The target is the blue light- and temperature-regulated antirepressor YcgF from Verrucomicrobiota.

Target sequence: MSLVRLLYVSHLAKGCGPDELGKILEVSRRNNRKNGVTGALCYSARGFLQCLEGPAAAVNQLYRTIARDDRHLDVTLLDYADIQTRAFGDWSMAYVREDEIDRKILKRIRGAESFDPFDMAAGEAMDLLKEVVRERKEFLARQQAASED

Starting binder sequence: SKEEKDRRKIKDLMLMMDYLEHLEKQAEKRGFTKEKVLRLLEKLEERQGITDPSVKAQIRKMKDEWFAELAAR

Predicted complex (target, then binder):
Amino acid sequence: MSLVRLLYVSHLAKGCGPDELGKILEVSRRNNRKNGVTGALCYSARGFLQCLEGPAAAVNQLYRTIARDDRHLDVTLLDYADIQTRAFGDWSMAYVREDEIDRKILKRIRGAESFDPFDMAAGEAMDLLKEVVRERKEFLARQQAASED
Amino acid sequence: SKEEKDRRKIKDLMLMMDYLEHLEKQAEKRGFTKEKVLRLLEKLEERQGITDPSVKAQIRKMKDEWFAELAAR
Repeated sequence: MSLVRLLYVSHLAKGCGPDELGKILEVSRRNNRKNGVTGALCYSARGFLQCLEGPAAAVNQLYRTIARDDRHLDVTLLDYADIQTRAFGDWSMAYVREDEIDRKILKRIRGAESFDPFDMAAGEAMDLLKEVVRERKEFLARQQAASED
Repeated sequence: SKEEKDRRKIKDLMLMMDYLEHLEKQAEKRGFTKEKVLRLLEKLEERQGITDPSVKAQIRKMKDEWFAELAAR
């Protein structure tokens, strides 16, 4: 089956607290591992930006589930394409908050200091996700190294 | 504020989830024991200053579910 990449943005419904969001993200990671889906999610008060990669059937079903979920508002597809290789293959779902994003990255890609996923072109959004996930991977590697010594 | 505390709780939980997934990949490559993975998780939890009881409970649940997932393999 072909691999696809799907990129979307949405708003988080009001009243979704940290306990509920944590459970949603835990279930999402577990289901992604089971279904061969990888990706990255960037989150802010202004919205979600998410990339999903995997077999077309799995990605398409997950997107339908997201679009039906009352906790996602204004779900908007930015891009859908066949791919040869995954950008986020090491991650069932890398997760980064807006306030963890290096402001130099935001300025370079967006020309702005704040993250607003609904104002991003698909290429900008993908570049942002790649950069922030690379930084997260480097940070975690440093944490592991510090603890092993 | 309540909003700031809630944002910190999500940040901490998601960081720990990311780290577990990172450590799983490392364990596959380098042959880490389950105990080493748990110890490394504990050290990051301490280094991040995670003390909120509800966040600590969610991390414990994450670890328990990870163990259950391994046993099902």

All structures and binding effects described here come from a computer model, and none has been measured.

Q: What does L23→F do in the binder's first helix?

A: It is predicted to impair binding severely. L23 rests against the target's Q144, whereas with phenylalanine the model cannot place the binder reliably. The rigid ring may not fit where leucine does, though so modest a contact hardly explains the size of the effect. The starting binder remains the working design.

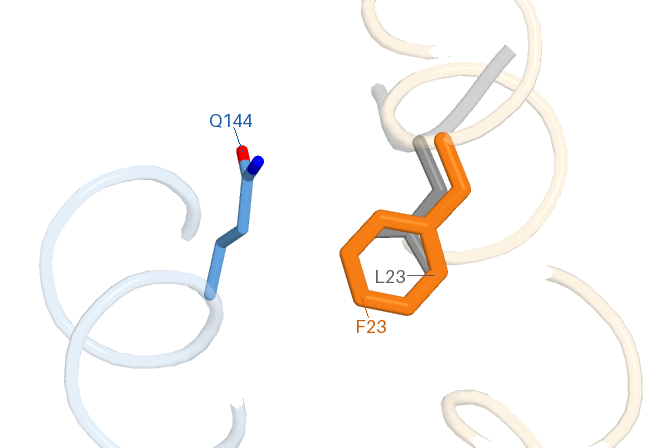
L23→F beside target Q144, with the old side chain in gray, the new one in orange and target residues in blue. Only one of the repeated predictions is pictured each time, with dashes for its possible hydrogen bonds; some don't hold up in repeat predictions, and the text doesn't count them.

Q: How does R73→D, at the binder's C-terminus, compare?

A: It ranks about the same and is not kept. R73 only grazes the target's R33, and aspartate makes no lasting contact. Opposite charges could attract here, but the end of the chain is probably too loosely engaged to benefit.

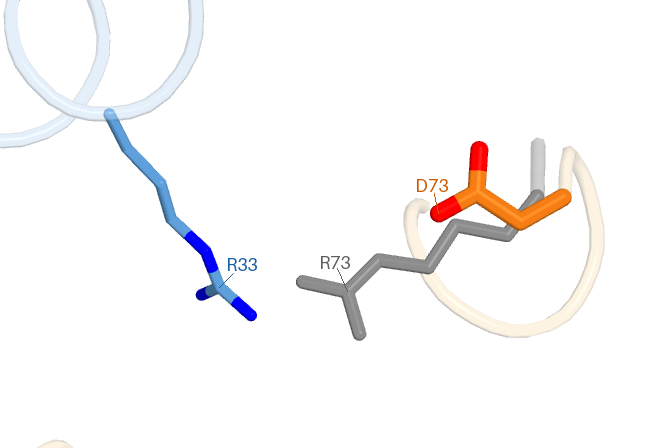
R73→D near target R33.

Q: What happens when E21→Q, L23→A and E24→S are combined in the first helix?

A: The variant scores far below the working design, with no dependable binding pose. Beforehand, binder E21 forms a salt bridge with target R29, hydrogen-bonds to S92 and lies against W91, while binder E24 pairs with target R33. The mutations remove both negative charges and shrink the side chain next to target Q144. Any of these could be responsible.

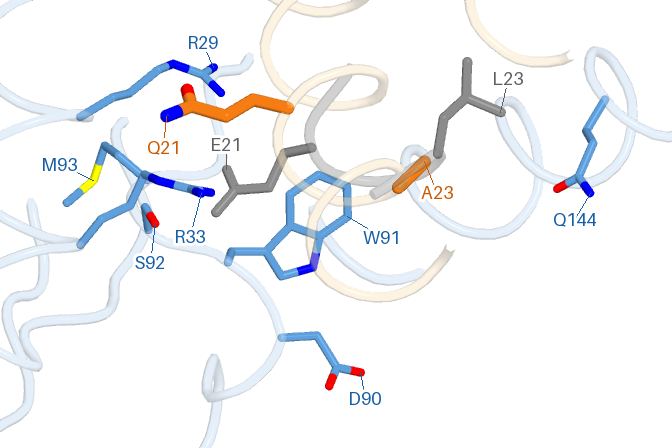
E21→Q and L23→A overlaid on the earlier pose, with target R29, R33, W91, S92 and Q144.

Q: Does M17→Q, midway along the first helix, make a difference?

A: The score is essentially level, so methionine stays. M17 lies against the target's E26 and R29. Glutamine gives up E26 but adds a hydrogen bond to R29, while a few binder contacts around target P18, D19 and G22 disappear. The gains and losses may simply cancel.

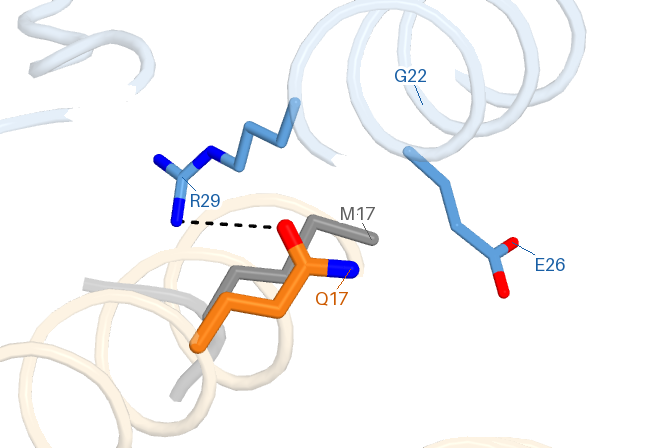
M17→Q with target G22, E26 and R29.

Q: How does L15→F fare in the same helix?

A: It underperforms in silico and is dropped. L15 contacts the target's F139, and phenylalanine reaches R136 and L140 as well. Elsewhere, however, binder K9 and I10 lose touch with target P18 and L21, and binder D6 approaches the like-charged target D19. The larger side chain may nudge the helix out of its best position.

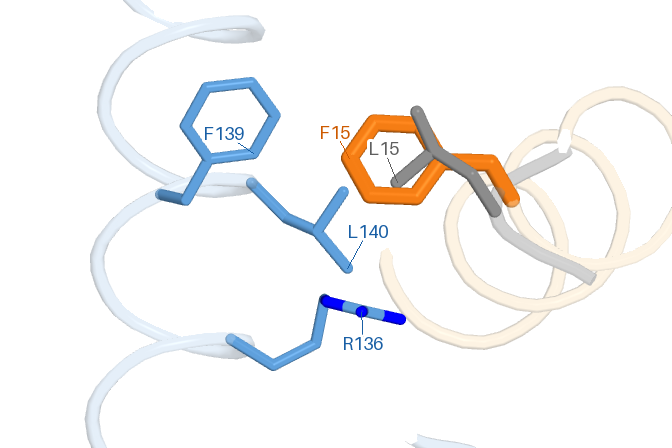
L15→F with target R136, F139 and L140.

Q: What about K25→L, toward the end of that helix?

A: Predicted binding is about unchanged, and the mutation is not adopted. Both side chains lean on D90 in a target loop. The lysine forms no salt bridge there, which may be why its charge is dispensable.

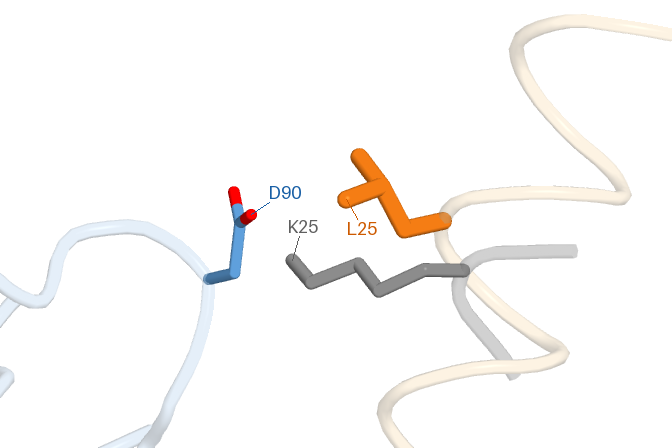
K25→L beside target D90.

Q: What is the effect of L23→E?

A: This variant ranks much worse, and its position on the target becomes uncertain. Glutamate could in principle hydrogen-bond with the target's Q144, but no reliable complex emerges to replace the one with leucine. Perhaps the position needs a nonpolar side chain of a particular shape.

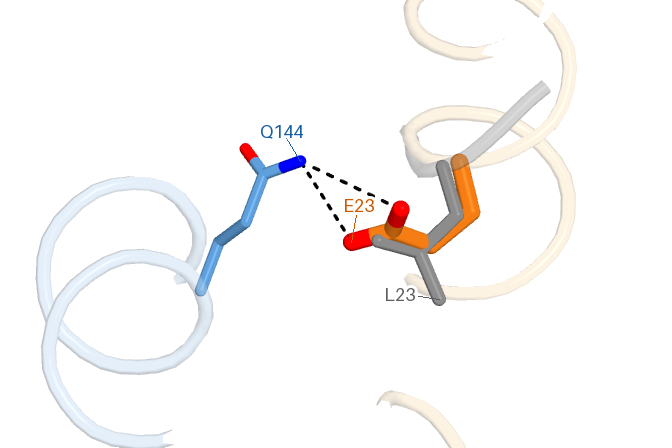
L23→E beside target Q144.

Q: How do L15→Y in the first helix, F32→L in the following loop and K36→R in the second helix perform together?

A: They are inferior by the score and are set aside. Tyrosine keeps the contact with target F139, reaches R136 and hydrogen-bonds to E100. But L32 only brushes target Q144, where F32 sat firmly, and R36 fails to keep the lysine's salt bridge to target E148. Binder Q26 also loses its contact with Q144. A looser hold on the target's C-terminal end may outweigh the new bond, though no mutation is tested alone.

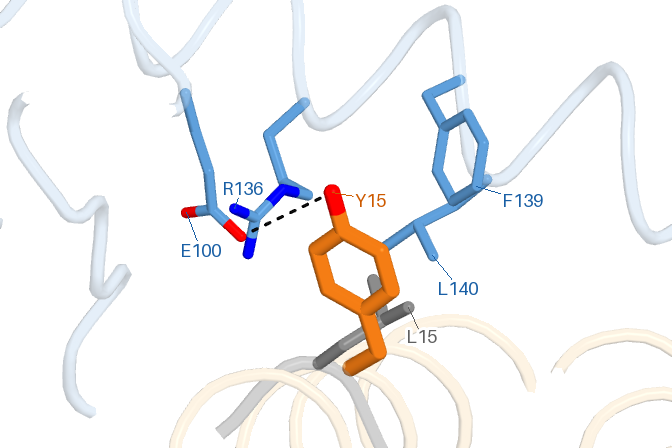
L15→Y with target E100, R136, F139 and L140.

Q: Where does H22→V leave the design?

A: It scores far below the working design, and the model finds no convincing arrangement for the pair. In the first helix, H22 covers the target's L140 and A141 and hydrogen-bonds to Q144. Valine is short, branches close to the backbone and is less suited to helices, so it may fail to reach this surface or unsettle the helix.

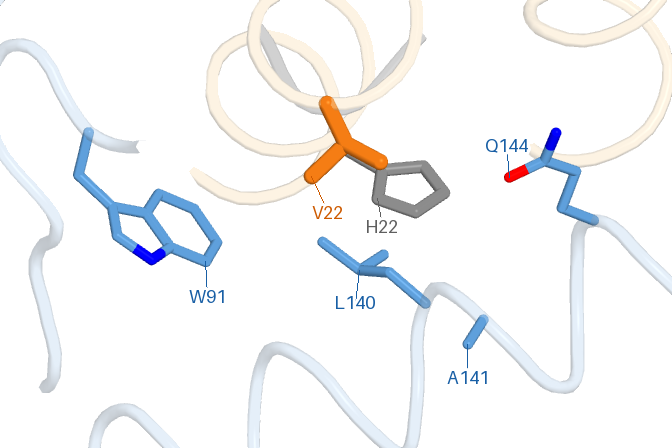
H22→V with target W91, L140, A141 and Q144.

Q: What does E21→L do?

A: It is predicted to weaken binding drastically, leaving no trustworthy pose. Leucine can reproduce neither the glutamate's salt bridge to target R29 nor its hydrogen bonds to the backbone and side chain of S92. Together with the earlier variant containing Q21, this suggests that the site wants a carboxylate.

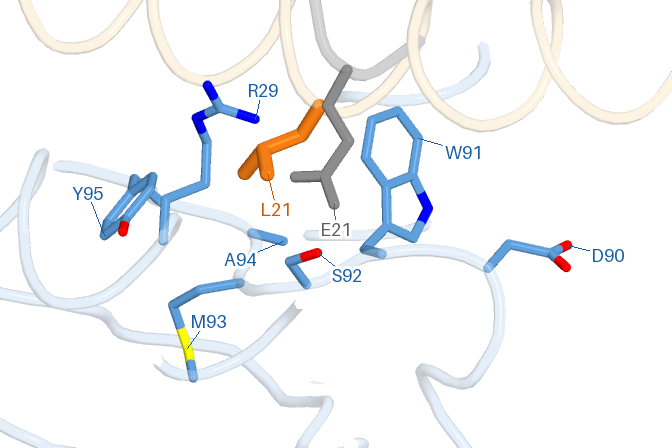
E21→L with target R29, W91, S92 and neighboring residues.

Q: And L23→H?

A: It underperforms heavily in silico, again without a well-defined complex. Phenylalanine, glutamate and histidine have now each failed to stand in for leucine beside target Q144. The interface contacts do not explain this sensitivity. One possibility is that L23 also helps the binder's own helices fit together.

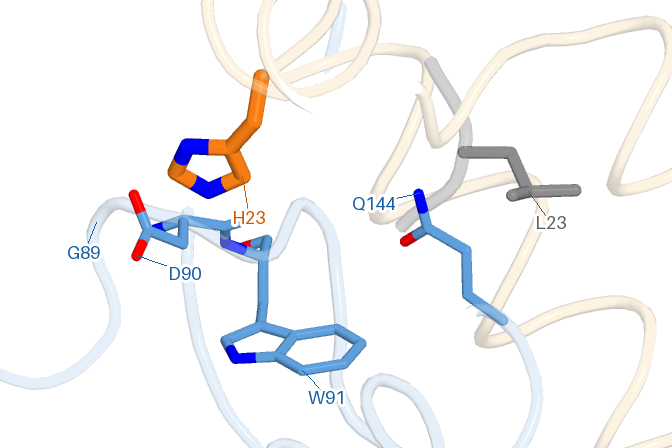
L23→H overlaid on the earlier pose, with target G89, D90, W91 and Q144.

Q: What comes of D18→Q in the first helix with L40→T and K43→S in the second?

A: The combination ranks far worse and cannot be positioned with confidence. Binder D18 normally bridges the target's R29 and R136 and sits against W91. Binder L40 and K43 both contact target S147, the lysine also bonding to its backbone. Neutralizing an acid between two arginines looks costly, but the shorter side chains in the second helix could share the blame.

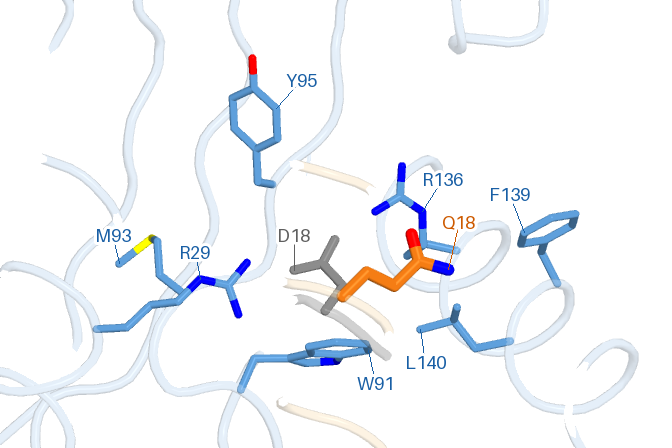
D18→Q overlaid on the earlier pose, with target R29, W91, Y95, R136 and their neighbors.

Q: What is the result of E21→D and H22→M in the first helix plus Q48→V in the second?

A: This variant outperforms the working design in silico and replaces it, carrying all three mutations forward. Aspartate retains the salt bridge to target R29 and the hydrogen bonds to S92, and it also pairs with R33. Methionine stays against target L140 but lacks the histidine's bond to Q144, which now bonds with binder Q26 instead. Q48 only skimmed target F139, and valine has no stable contact.

The credit cannot be divided among the mutations. Still, the result fits a need for negative charge at binder position 21, and it shows that histidine is not essential at 22, where methionine offers reach that valine lacks.

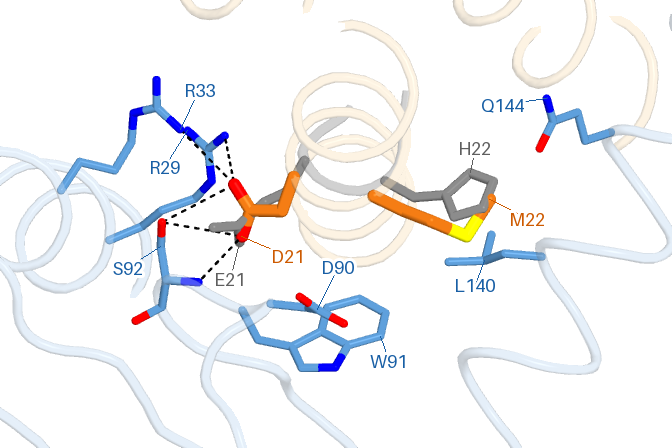
E21→D and H22→M with target R29, R33, S92, L140 and Q144.

Q: How does the new working design respond to R47→I in its second helix?

A: The score falls far below that of the working design, and the pose becomes unreliable. R47 hydrogen-bonds to the target's Q143. Isoleucine is shorter and has no polar tip, so it plausibly removes a tether to the target's last helix.

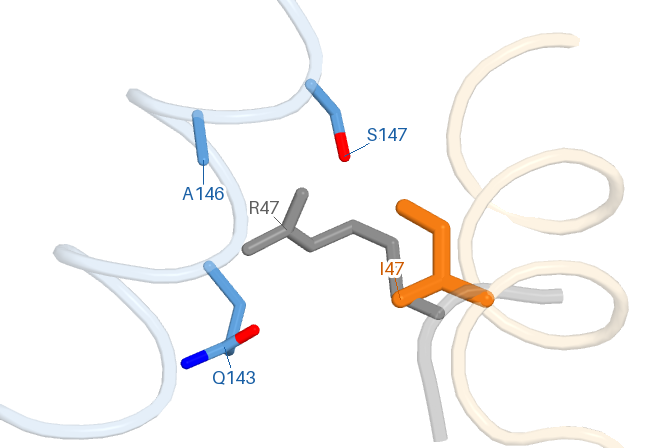
R47→I overlaid on the earlier pose, with target Q143, A146 and S147.

Q: What happens with K36→L, earlier in that helix?

A: It is predicted to impair binding, so lysine stays. K36 forms a salt bridge with E148 at the target's C-terminus, while leucine finds no consistent partner. The lysine's particular combination of charge and reach may matter, since the variant with arginine here also lost the bridge.

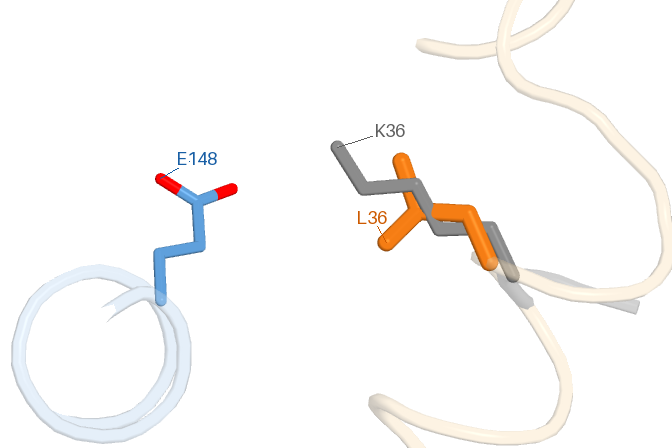
K36→L near target E148.

Q: What does M62→Q do in the binder's third helix?

A: It is superior by the score and joins the working design. Methionine makes only glancing contact with target R29, whereas glutamine hydrogen-bonds to it and settles against E26. An amide is likely a better match for this charged surface. Binder M17 and D18 also gain contact with target Y95, and binder M14 with R97. The salt bridge from binder K36 to target E148 disappears, so that pairing is evidently not indispensable.

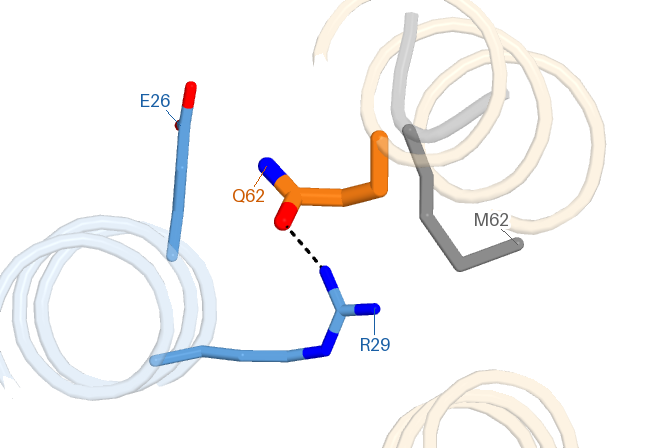
M62→Q with target E26 and R29.

Q: How does R7→A, near the start of the first helix, turn out?

A: It ranks better and is carried forward. R7 places a positive charge close to the target's R97, while alanine hardly meets that residue. Binder I10 now reaches target Y43 and R97, and binder K25 reaches W91. Relief from charge repulsion probably lets the helix sit more comfortably against the target's strands.

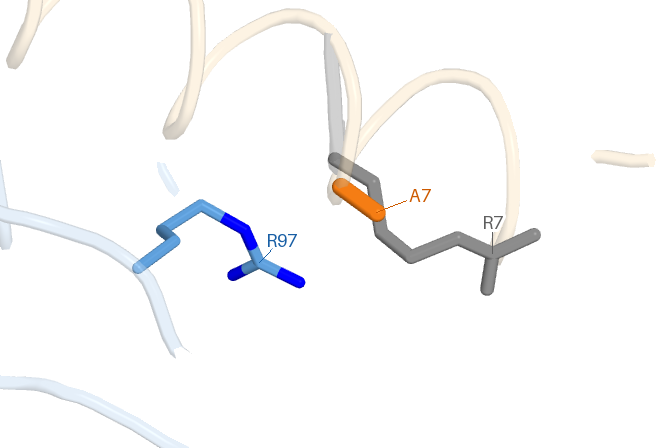
R7→A beside target R97.

Q: What about M17→A and L20→Y in the first helix, together with L40→K in the second?

A: The variant is far inferior by the score and is discarded, despite some new contacts. Tyrosine lies against target R33, where leucine only grazed R29, and lysine forms a salt bridge with target E148. Meanwhile, M17 had spanned target L25, R29 and Y95, and alanine keeps only R29. Binder I10 and M14 also lose target Y43. Reduced hydrophobic packing is a plausible cause, but either leucine replacement could contribute too.

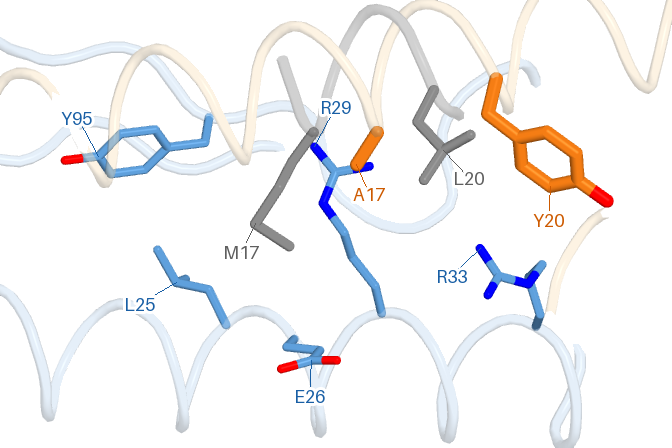
M17→A and L20→Y with target L25, E26, R29, R33 and Y95.

Q: What does L40→F do on its own?

A: It scores well below the working design, a large drop, and is rejected. Leucine lightly touches the target's Q144, S147 and E148, while phenylalanine presses against Q144 and S147. Farther away, binder M14 loses target Y43, binder D21 no longer lies against R29, and binder K25 loses a hydrogen bond to S92. The ring may shift the binder, buying local contact at the expense of the main interface.

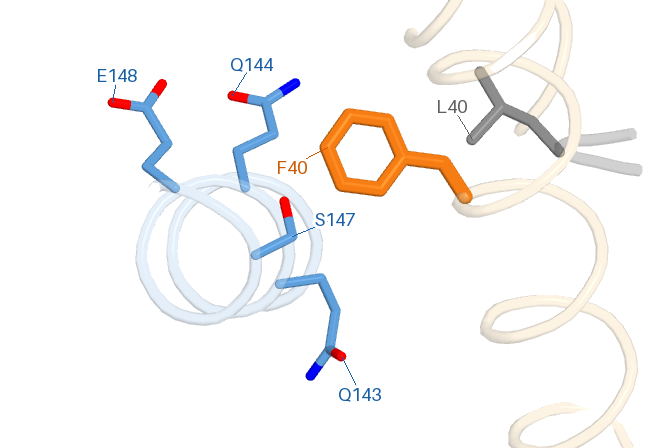
L40→F with target Q143, Q144, S147 and E148.

The best design overall carries R7→A, E21→D, H22→M, Q48→V and M62→Q. It ranks far better than the starting binder, and its interface is predicted with confidence.

Final binder sequence: SKEEKDARKIKDLMLMMDYLDMLEKQAEKRGFTKEKVLRLLEKLEERVGITDPSVKAQIRKQKDEWFAELAAR

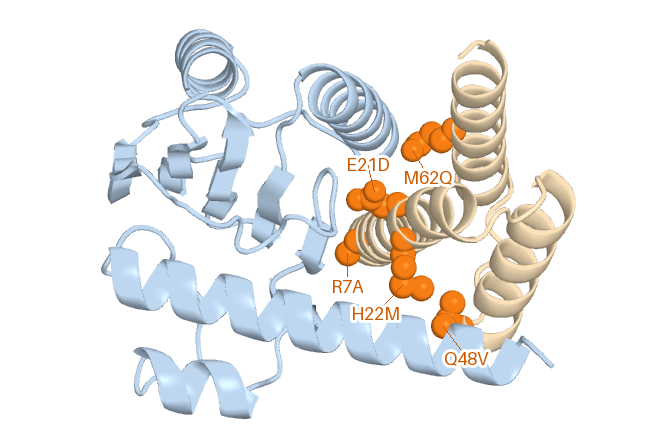
The final complex, with the target in pale blue, the binder in pale orange and the side chains that differ from the start as orange spheres.

The predictions favor a binder whose first helix combines a hydrophobic face with well-placed acids. Binder I10, M14 and M17 cover the target's P18, L21, L25, Y43 and Y95, while binder L15, Y19 and M22 meet target F139 and L140. Position 22 appears to need a side chain with reach, and position 17 tolerates glutamine. Carboxylates are favored at binder positions 18 and 21: in the final model, D18 pairs with target R136 and D21 hydrogen-bonds to the S92–M93 loop beside R29. Binder E24, E65 and E69 add salt bridges to target R30 and R33, although the roles of these three and of D18 are not tested singly.

Around this core, the model prefers arginine at binder position 47 for target Q143, glutamine at 62 near target E26 and R29, lysine at 36, and a small neutral residue at 7. It disfavors a positive charge next to target R97, an uncharged residue at binder position 21, valine at 22 and aromatic rings at 15. Binder L23 and L40 are best left as leucines, since every variant that alters either ranks far worse despite their modest contacts. Extra contact is predicted to help this interface only when the rest of the binder stays well seated.